# Fitting an antibody to a DUF1659 protein, side chain by side chain

The surface this antibody Fv covered was a helix and its neighboring loops on a DUF1659 domain-containing protein from Bacillota. It offered valines, methionines and a tyrosine for nonpolar contact, mixed with small polar side chains and a few charges. All structures and binding effects here are model predictions, not experimental findings.

Target sequence: MPVNAVALNSKLKFQFDGGIDENGKIVTKTKTYSKVKPTATNDDVYAVATSMASMQMLPLVSVRKIEEVELTQE

Starting antibody: VH: EVQLVESGGGVVQPGGSLRLSCAASGFKILLHLMHWVRQAPGKGLEWVSVILPLTDEAYYADSVKGRFSISRDDSKNSLYLQMNSLRTEDTALYYCAKQGFVEDPSTGLYYSYLDVWGQGTTVTVSS VL: QSVLTQPPSASGTPGQRVTISCSGSSSNSGFLAINWYQQLPGTAPKLLIYSNNKRASGVPDRFSGSKSGTSASLAISGLQSEDEADYYCAASLDGGSFVFGGGTKLTVL

This is the structural model for those sequences.
């Protein structure tokens, strides 16, 4: 029987430049959004990621999409 | 053409409920931050709520938190505002609005603004 | 809580230059950007200026914005009768909400 692959909801993981704290230490802020609906293109996900970054008021360093796939056999 | 059209306003008594709708055309509502903004008669603009793209995460003004619920239906490309436990001070013209943004390349910060507005739908809460 | 304060009214005659101020009462953000919205009588608000000084698409260059510290200004040069409207300044807040000024009613005499 063939193995089927079903895409599950994705996560978006953001890293922001939090600047330097009062002790001179570099600060990184991480924000993760779960239950991101599957999309047809990474271009759409990236466009959304930059718009969601506008809510943090910190410079965006990186965005990662974490995909999950369930494998089943019929 | 990018367009937003609100509907579902009406007259209700205090404690009542209404559901507002906002139909979007010319863009995919799923891919944008979407807002509700209201304007009481003869008054200024007040931000009400936002829903995030690709997720169902949402935020609310303190004045409506716990009573209002923002949602969307991606298949109908429509935004909704469920309003419960309505009060006379909720009487207003309700607009839906699409958020735009721009990066400042010198700082890497993003600035946001409400670039597309609907015509509004009127909610009247009176005894 | 952040508050944006505008004069309740302003006026001018056709051809004149008018400014509308918008001042913040407090902010811990040095990155606060001010937007301006025009609301013609009986219509929805329309984005006029974003990011302090950038004009929205289709907005004439006689509209300009500026910001210095916690104060912002909308300037309208060559005032025309169709500029008679309510004008709102606004800012996006941390967490994605917006705050609006109380609005300025501009009368063209």
């Amino acid at each position: 029987m063939p193995v089927n692959a079903v895409a599950l909801n994705s996560k978006l993981k953001f890293q922001f430049d939090g600047g330097i704290d009062e002790n001179g230490k570099i600060v990184t802020k991480t924000k993760t959004y779960s239950k991101v609906k599957p999309t047809a293109t990474n271009d759409d996900v990236y466009a959304v990621a930059t718009s969601m970054a506008s809510m943090q008021m910190l410079p965006l360093v990186s965005v990662r999409k974490i995909e999950e796939v369930e494998l089943t056999q019929e | 053409e990018v367009q937003l059209v609100e509907s579902g306003g009406g007259v209700v008594q205090p404690g009542g409920s209404l559901r507002l709708s906002c139909a979007a055309s010319g863009f995919k509502i799923l891919l944008h931050l979407m807002h509700w903004v209201r304007q009481a008669p003869g008054k200024g603009l007040e931000w009400v709520s936002v829903i995030l793209p690709l997720t169902d995460e949402a935020y609310y003004a303190d004045s409506v938190k716990g009573r209002f619920s923002i949602s969307r239906d991606d298949s109908k490309n429509s935004l909704y505002l469920q309003m419960n436990s309505l009060r006379t001070e909720d009487t207003a013209l309700y607009y839906c609005a699409k958020q735009g943004f721009v990066e400042d390349p010198s700082t890497g910060l993003y600035y946001s603004y409400l670039d597309v507005w609907g015509q509004g739908t009127t909610v009247t809460v009176s005894s | 809580q952040s508050v944006l304060t505008q004069p309740p009214s302003a006026s001018g005659t056709p051809g004149q230059r008018v400014t509308i101020s918008c001042s913040g009462s407090s902010s811990n953000s040095g990155f606060l950007a001010i937007n301006w919205y025009q609301q013609l009588p009986g219509t929805a608000p329309k984005l006029l200026i974003y990011s302090n000084n950038k004009r929205a698409s289709g907005v004439p260059d006689r509209f300009s914005g500026s910001k210095s510290g916690t104060s912002a200004s909308l300037a309208i040069s060559g005032l025309q009768s169709e500029d008679e409207a309510d004008y709102y300044c606004a800012a996006s807040l941390d967490g994605g909400s917006f705050v609006f000024g109380g609005g300025t009613k501009l009368t063209v005499l």

Numbering runs sequentially along each chain, with antibody residues marked VH or VL. Each round was compared with the current lead, initially the starting antibody.

## Round 1: VH L54F + VH S112Y

This pair gave a predicted loss. VH L54, in CDR-H2, had nestled against target V36, V45 and V48 and formed a backbone hydrogen bond with K37, while VH S112 only grazed S54. The aromatic rings may have been too bulky, but the variant could not be placed reliably.

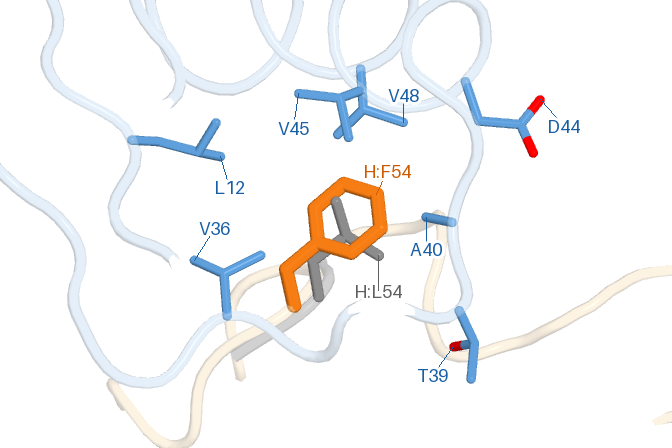
VH L54F near target V36, V45 and V48, with the old side chain gray, the new one orange and target residues blue. These views use one predicted model apiece and draw its polar contacts as dashes; a bond that most other predictions lack is treated as absent in the text.

## Round 2: VH H32N + VH Q99N

The prediction was essentially unchanged, so the lead stayed. VH 32 made no lasting target contact as either residue. Shortening VH Q99 removed its hydrogen bond to target S54, suggesting that this bond contributed little.

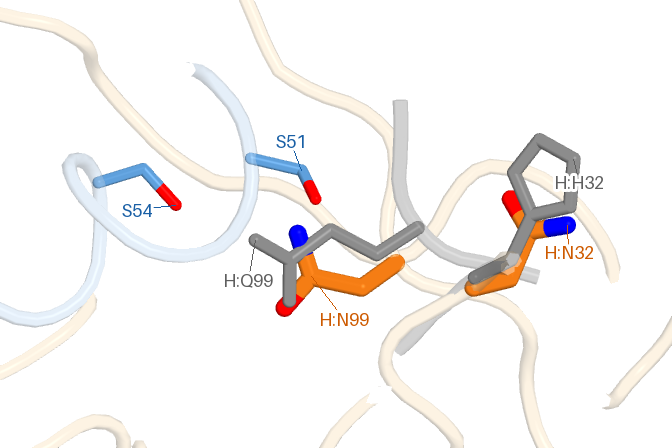
VH Q99N and VH H32N with target S51 and S54.

## Round 3: VH L54P + VH D56G + VL D94R

A predicted loss followed, with no dependable model of the complex. Proline lacks leucine's reach and a backbone NH, and glycine could not keep VH D56's salt bridge to target K37. VL D94, beside target M57, also reversed its charge. Any of these could have hurt.

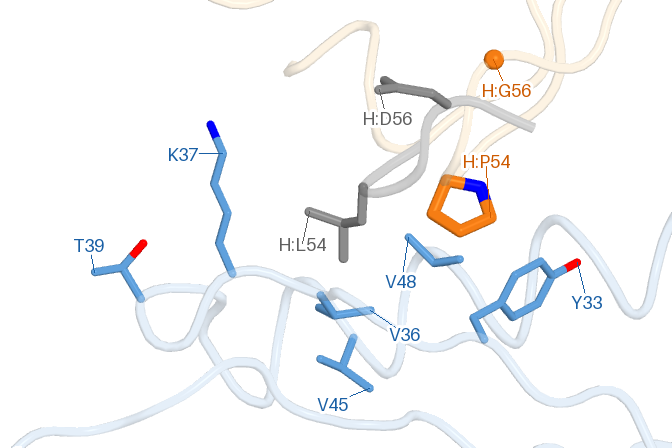
VH L54P and VH D56G near target V36, K37 and V48.

## Round 4: VH L33Y + VH Q99S + VH G108M

These mutations also produced a predicted loss. VH L33 had rested against target S51 and M55, VH Q99 had bonded to S54, and VH G108 had skimmed P59 and L60. Crowding by tyrosine or methionine was possible, but the variant's position was too uncertain to tell.

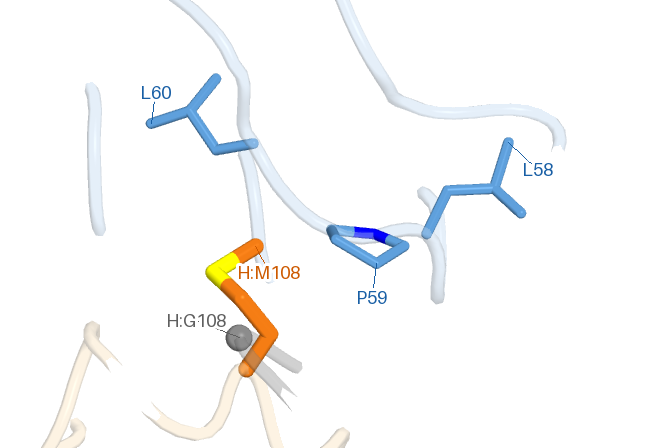
VH G108M, overlaid on the earlier design's pose, beside target L58, P59 and L60.

## Round 5: VH L109Y + VL D94E

The outcome was a predicted tie, and neither mutation was kept. Tyrosine at VH 109 covered target M57, L58 and P59 just as leucine had. VL E94 exchanged contact with target M57 for a salt bridge to K29, without a net benefit for the pair.

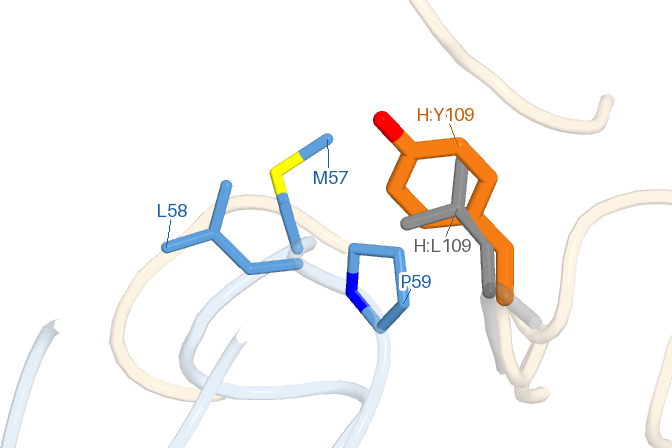
VH L109Y against target M57, L58 and P59.

## Round 6: VH Y110E + VL G96E

Introducing these glutamates brought a predicted loss and left the binding mode unresolved. VH Y110 had lain across target T50, A53 and S54, and VL G96 had brushed M55. Neither patch offered a positive partner, so burying the charges may have been costly.

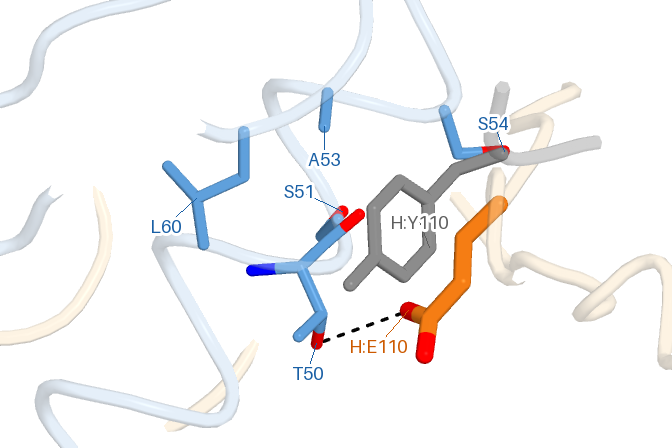
VH Y110E near target T50, A53 and S54.

## Round 7: VH P53V + VH L54W + VH Y110H

The combination was a predicted loss. VH P53 had met target V48 and M52, next to VH L54's nonpolar patch. Valine and tryptophan may have distorted that fit, while histidine offered a smaller ring at VH 110. No trustworthy structure emerged to separate these possibilities.

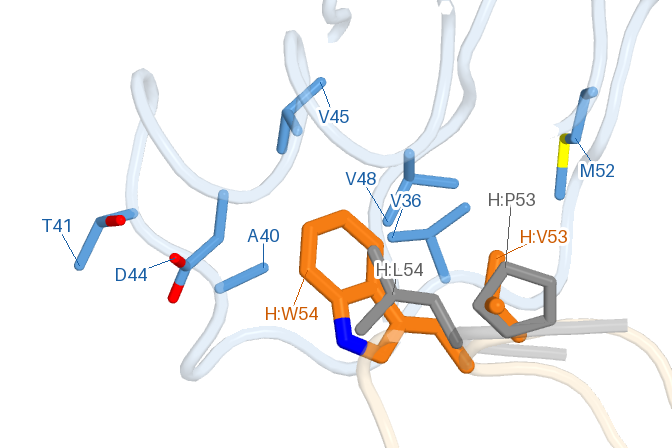
VH L54W and VH P53V near target V36, V45, V48 and M52.

## Round 8: VH F101H + VH Y110W

These CDR-H3 mutations delivered a predicted gain and became part of the lead. VH H101 retained phenylalanine's contacts with target T50 and S51, adding hydrogen bonds to T50 and the S51 backbone. VH W110 spread a broader ring over target T50, A53 and S54. Both plausibly suited this stretch of small side chains, though their contributions were not isolated.

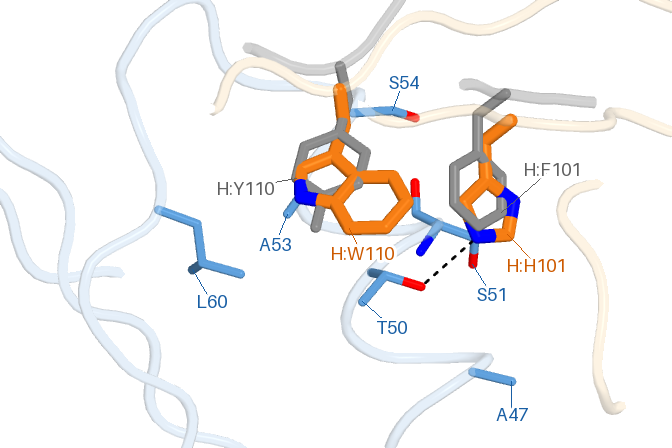
VH Y110W and VH F101H along target T50, S51, A53 and S54.

## Round 9: VH L109M + VL G96W

Against the new lead, this pair showed a predicted loss. VH L109 had touched target L58 and P59, and VL G96 had only just reached M55. The variant had no credible placement, so contacts could not explain the result.

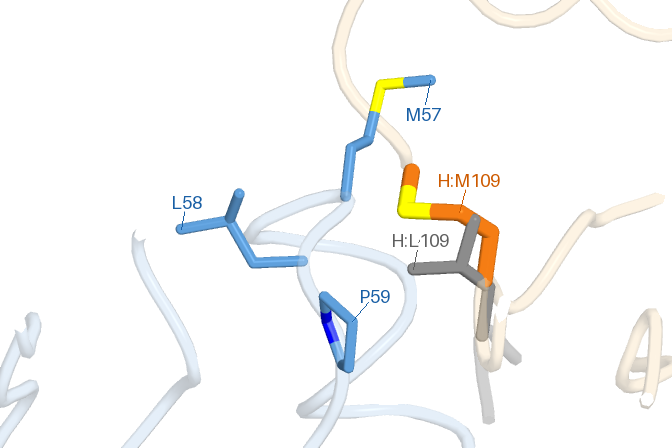
VH L109M beside target M57, L58 and P59.

## Round 10: VH L109M + VH S112A + VL G96W

The result was again a predicted loss with an uncertain structure. Removing the hydroxyl from VH S112, at the fringe of target S54, did not rescue the previous pair.

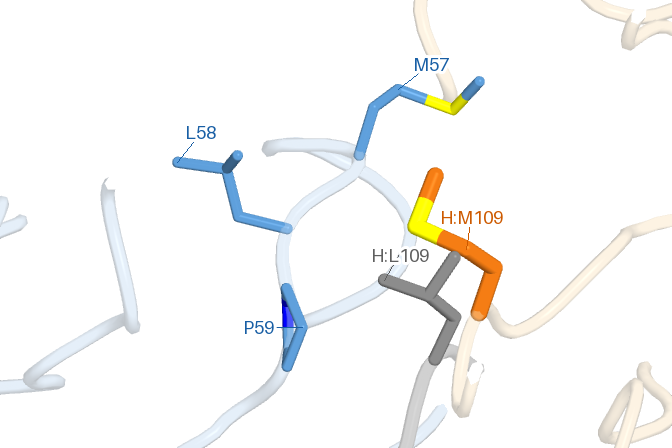
VH L109M with target M57, L58 and P59.

## Round 11: VH T55L + VH S112A + VL G96W

A predicted gain made this variant the current lead. VH T55 had only skirted target S34, K35 and M52, whereas leucine settled against Y33, V36 and M52. VL W96 reached target Y33, M52, M55 and Q56, and VH A112 sat against S54. Neighbors shifted too, with VH L52 moving from target Y33 to M52.

Filling space around these nonpolar residues probably helped. VH S112A and VL G96W had also appeared in round 10, so the difference lay in adding VH T55L, retaining VH L109, or both.

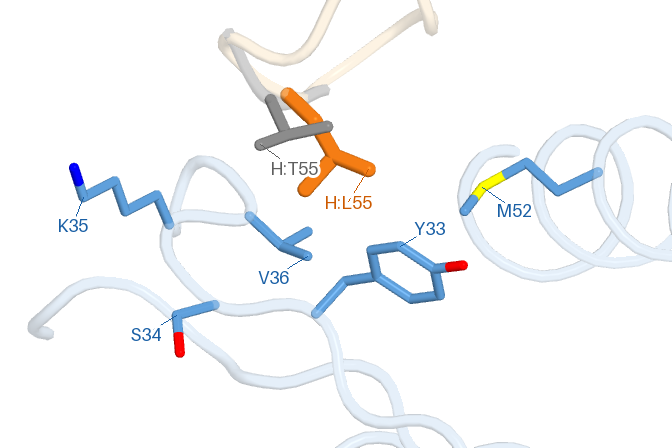
VH T55L among target Y33, V36 and M52.

## Round 12: VH L54F + VL S92P

Together these caused a predicted loss. VH F54 kept contact with target A40 and V48 but traded V45 for the charged D44. VL 92 still touched target M55. Elsewhere, VH L55 lost target V36 and M52, and VH G108 lost a backbone hydrogen bond to L60, suggesting a wider disturbance of the fit.

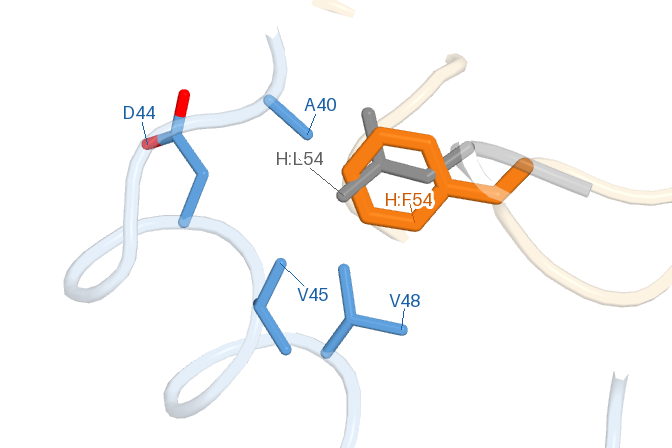
VH L54F beside target A40, D44, V45 and V48.

## Round 13: VH H101Y + VL W96G

The model returned a predicted loss. VH Y101 stayed against target T50 and S51 but lacked histidine's hydrogen bonds. Glycine at VL 96 gave up tryptophan's broad contact, leaving a faint touch on target M55. Some original contacts returned, including VH L52 with target Y33, but apparently did not compensate.

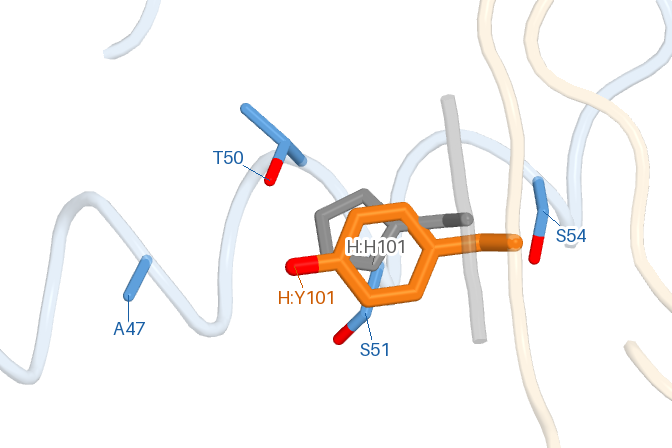
VH H101Y near target T50 and S51.

## Round 14: VH G108L + VH Y111F + VL S92D

This set suffered a large predicted loss. VH L108 lost the backbone hydrogen bond to target L60, and VH W110 lost contact with that residue too. VH 111 remained marginal to target S54, while VL D92 placed a negative charge against nonpolar M55. The loosened loop and the unpaired charge were both plausible causes.

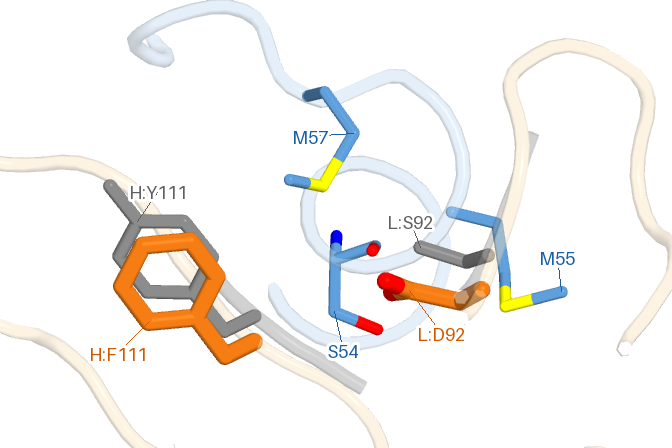
VL S92D and VH Y111F near target S54, M55 and M57.

## Round 15: VH Q99G + VH G108R + VH L109M + VL S92L

These mutations yielded a predicted gain and were retained. VH R108 preserved the backbone bond to target L60 and added a salt bridge to D17. VL L92 extended serine's contact with target M55 to M57, a natural match for leucine. VH M109 kept the contacts with target M57, L58 and P59, so methionine was tolerated in this setting. VH G99 surrendered glutamine's contacts with target S51, S54 and M55. No single mutation could be credited.

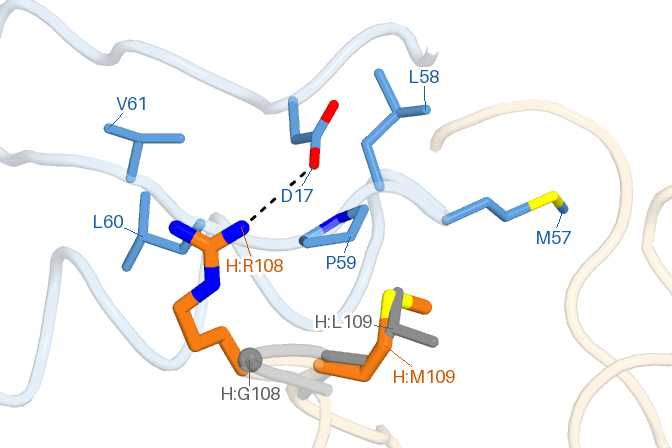
VH L109M and VH G108R with target D17, M57, P59 and L60.

## What the target wants

The round 15 design was the best overall, with a large predicted gain over the start and a confidently modelled interface. It carried VH T55L + Q99G + F101H + G108R + L109M + Y110W + S112A and VL S92L + G96W.

Final antibody: VH: EVQLVESGGGVVQPGGSLRLSCAASGFKILLHLMHWVRQAPGKGLEWVSVILPLLDEAYYADSVKGRFSISRDDSKNSLYLQMNSLRTEDTALYYCAKGGHVEDPSTRMWYAYLDVWGQGTTVTVSS VL: QSVLTQPPSASGTPGQRVTISCSGSSSNSGFLAINWYQQLPGTAPKLLIYSNNKRASGVPDRFSGSKSGTSASLAISGLQSEDEADYYCAALLDGWSFVFGGGTKLTVL

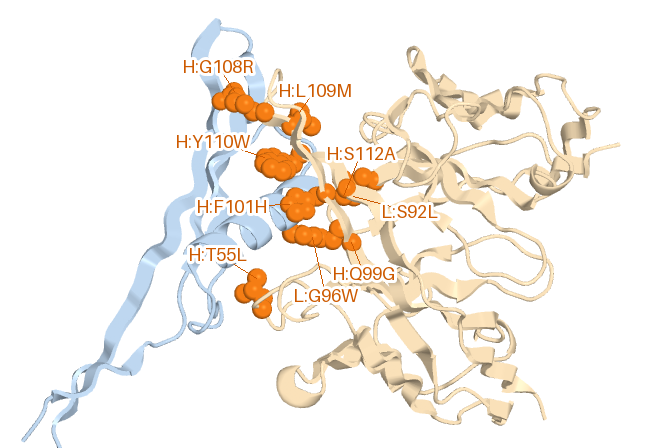
The final complex, with the target pale blue, the antibody pale orange and mutated side chains as orange spheres.

The predictions favored nonpolar coverage of the helix and its flanks. VH P53, L54 and L55 covered target Y33, V36, V45, V48 and M52, while VL L92 and W96 gathered around target M55 and M57. Near target T50, S51 and S54, the preferred combination was a hydrogen-bonding ring at VH 101, a broad aromatic at VH 110 and alanine at VH 112. Charges fitted where they had partners: VH D56 with target K37, and VH R108 with target D17. VH 109 accepted several largely nonpolar side chains, depending on context, and VH Q99's hydrogen bonds appeared dispensable.

The predictions argued against replacing VH L54 with an aromatic or proline, placing acids against target M55, shrinking VH 110, or losing the backbone bond to target L60. Because mutations always came in groups, these preferences remain inferences about individual positions.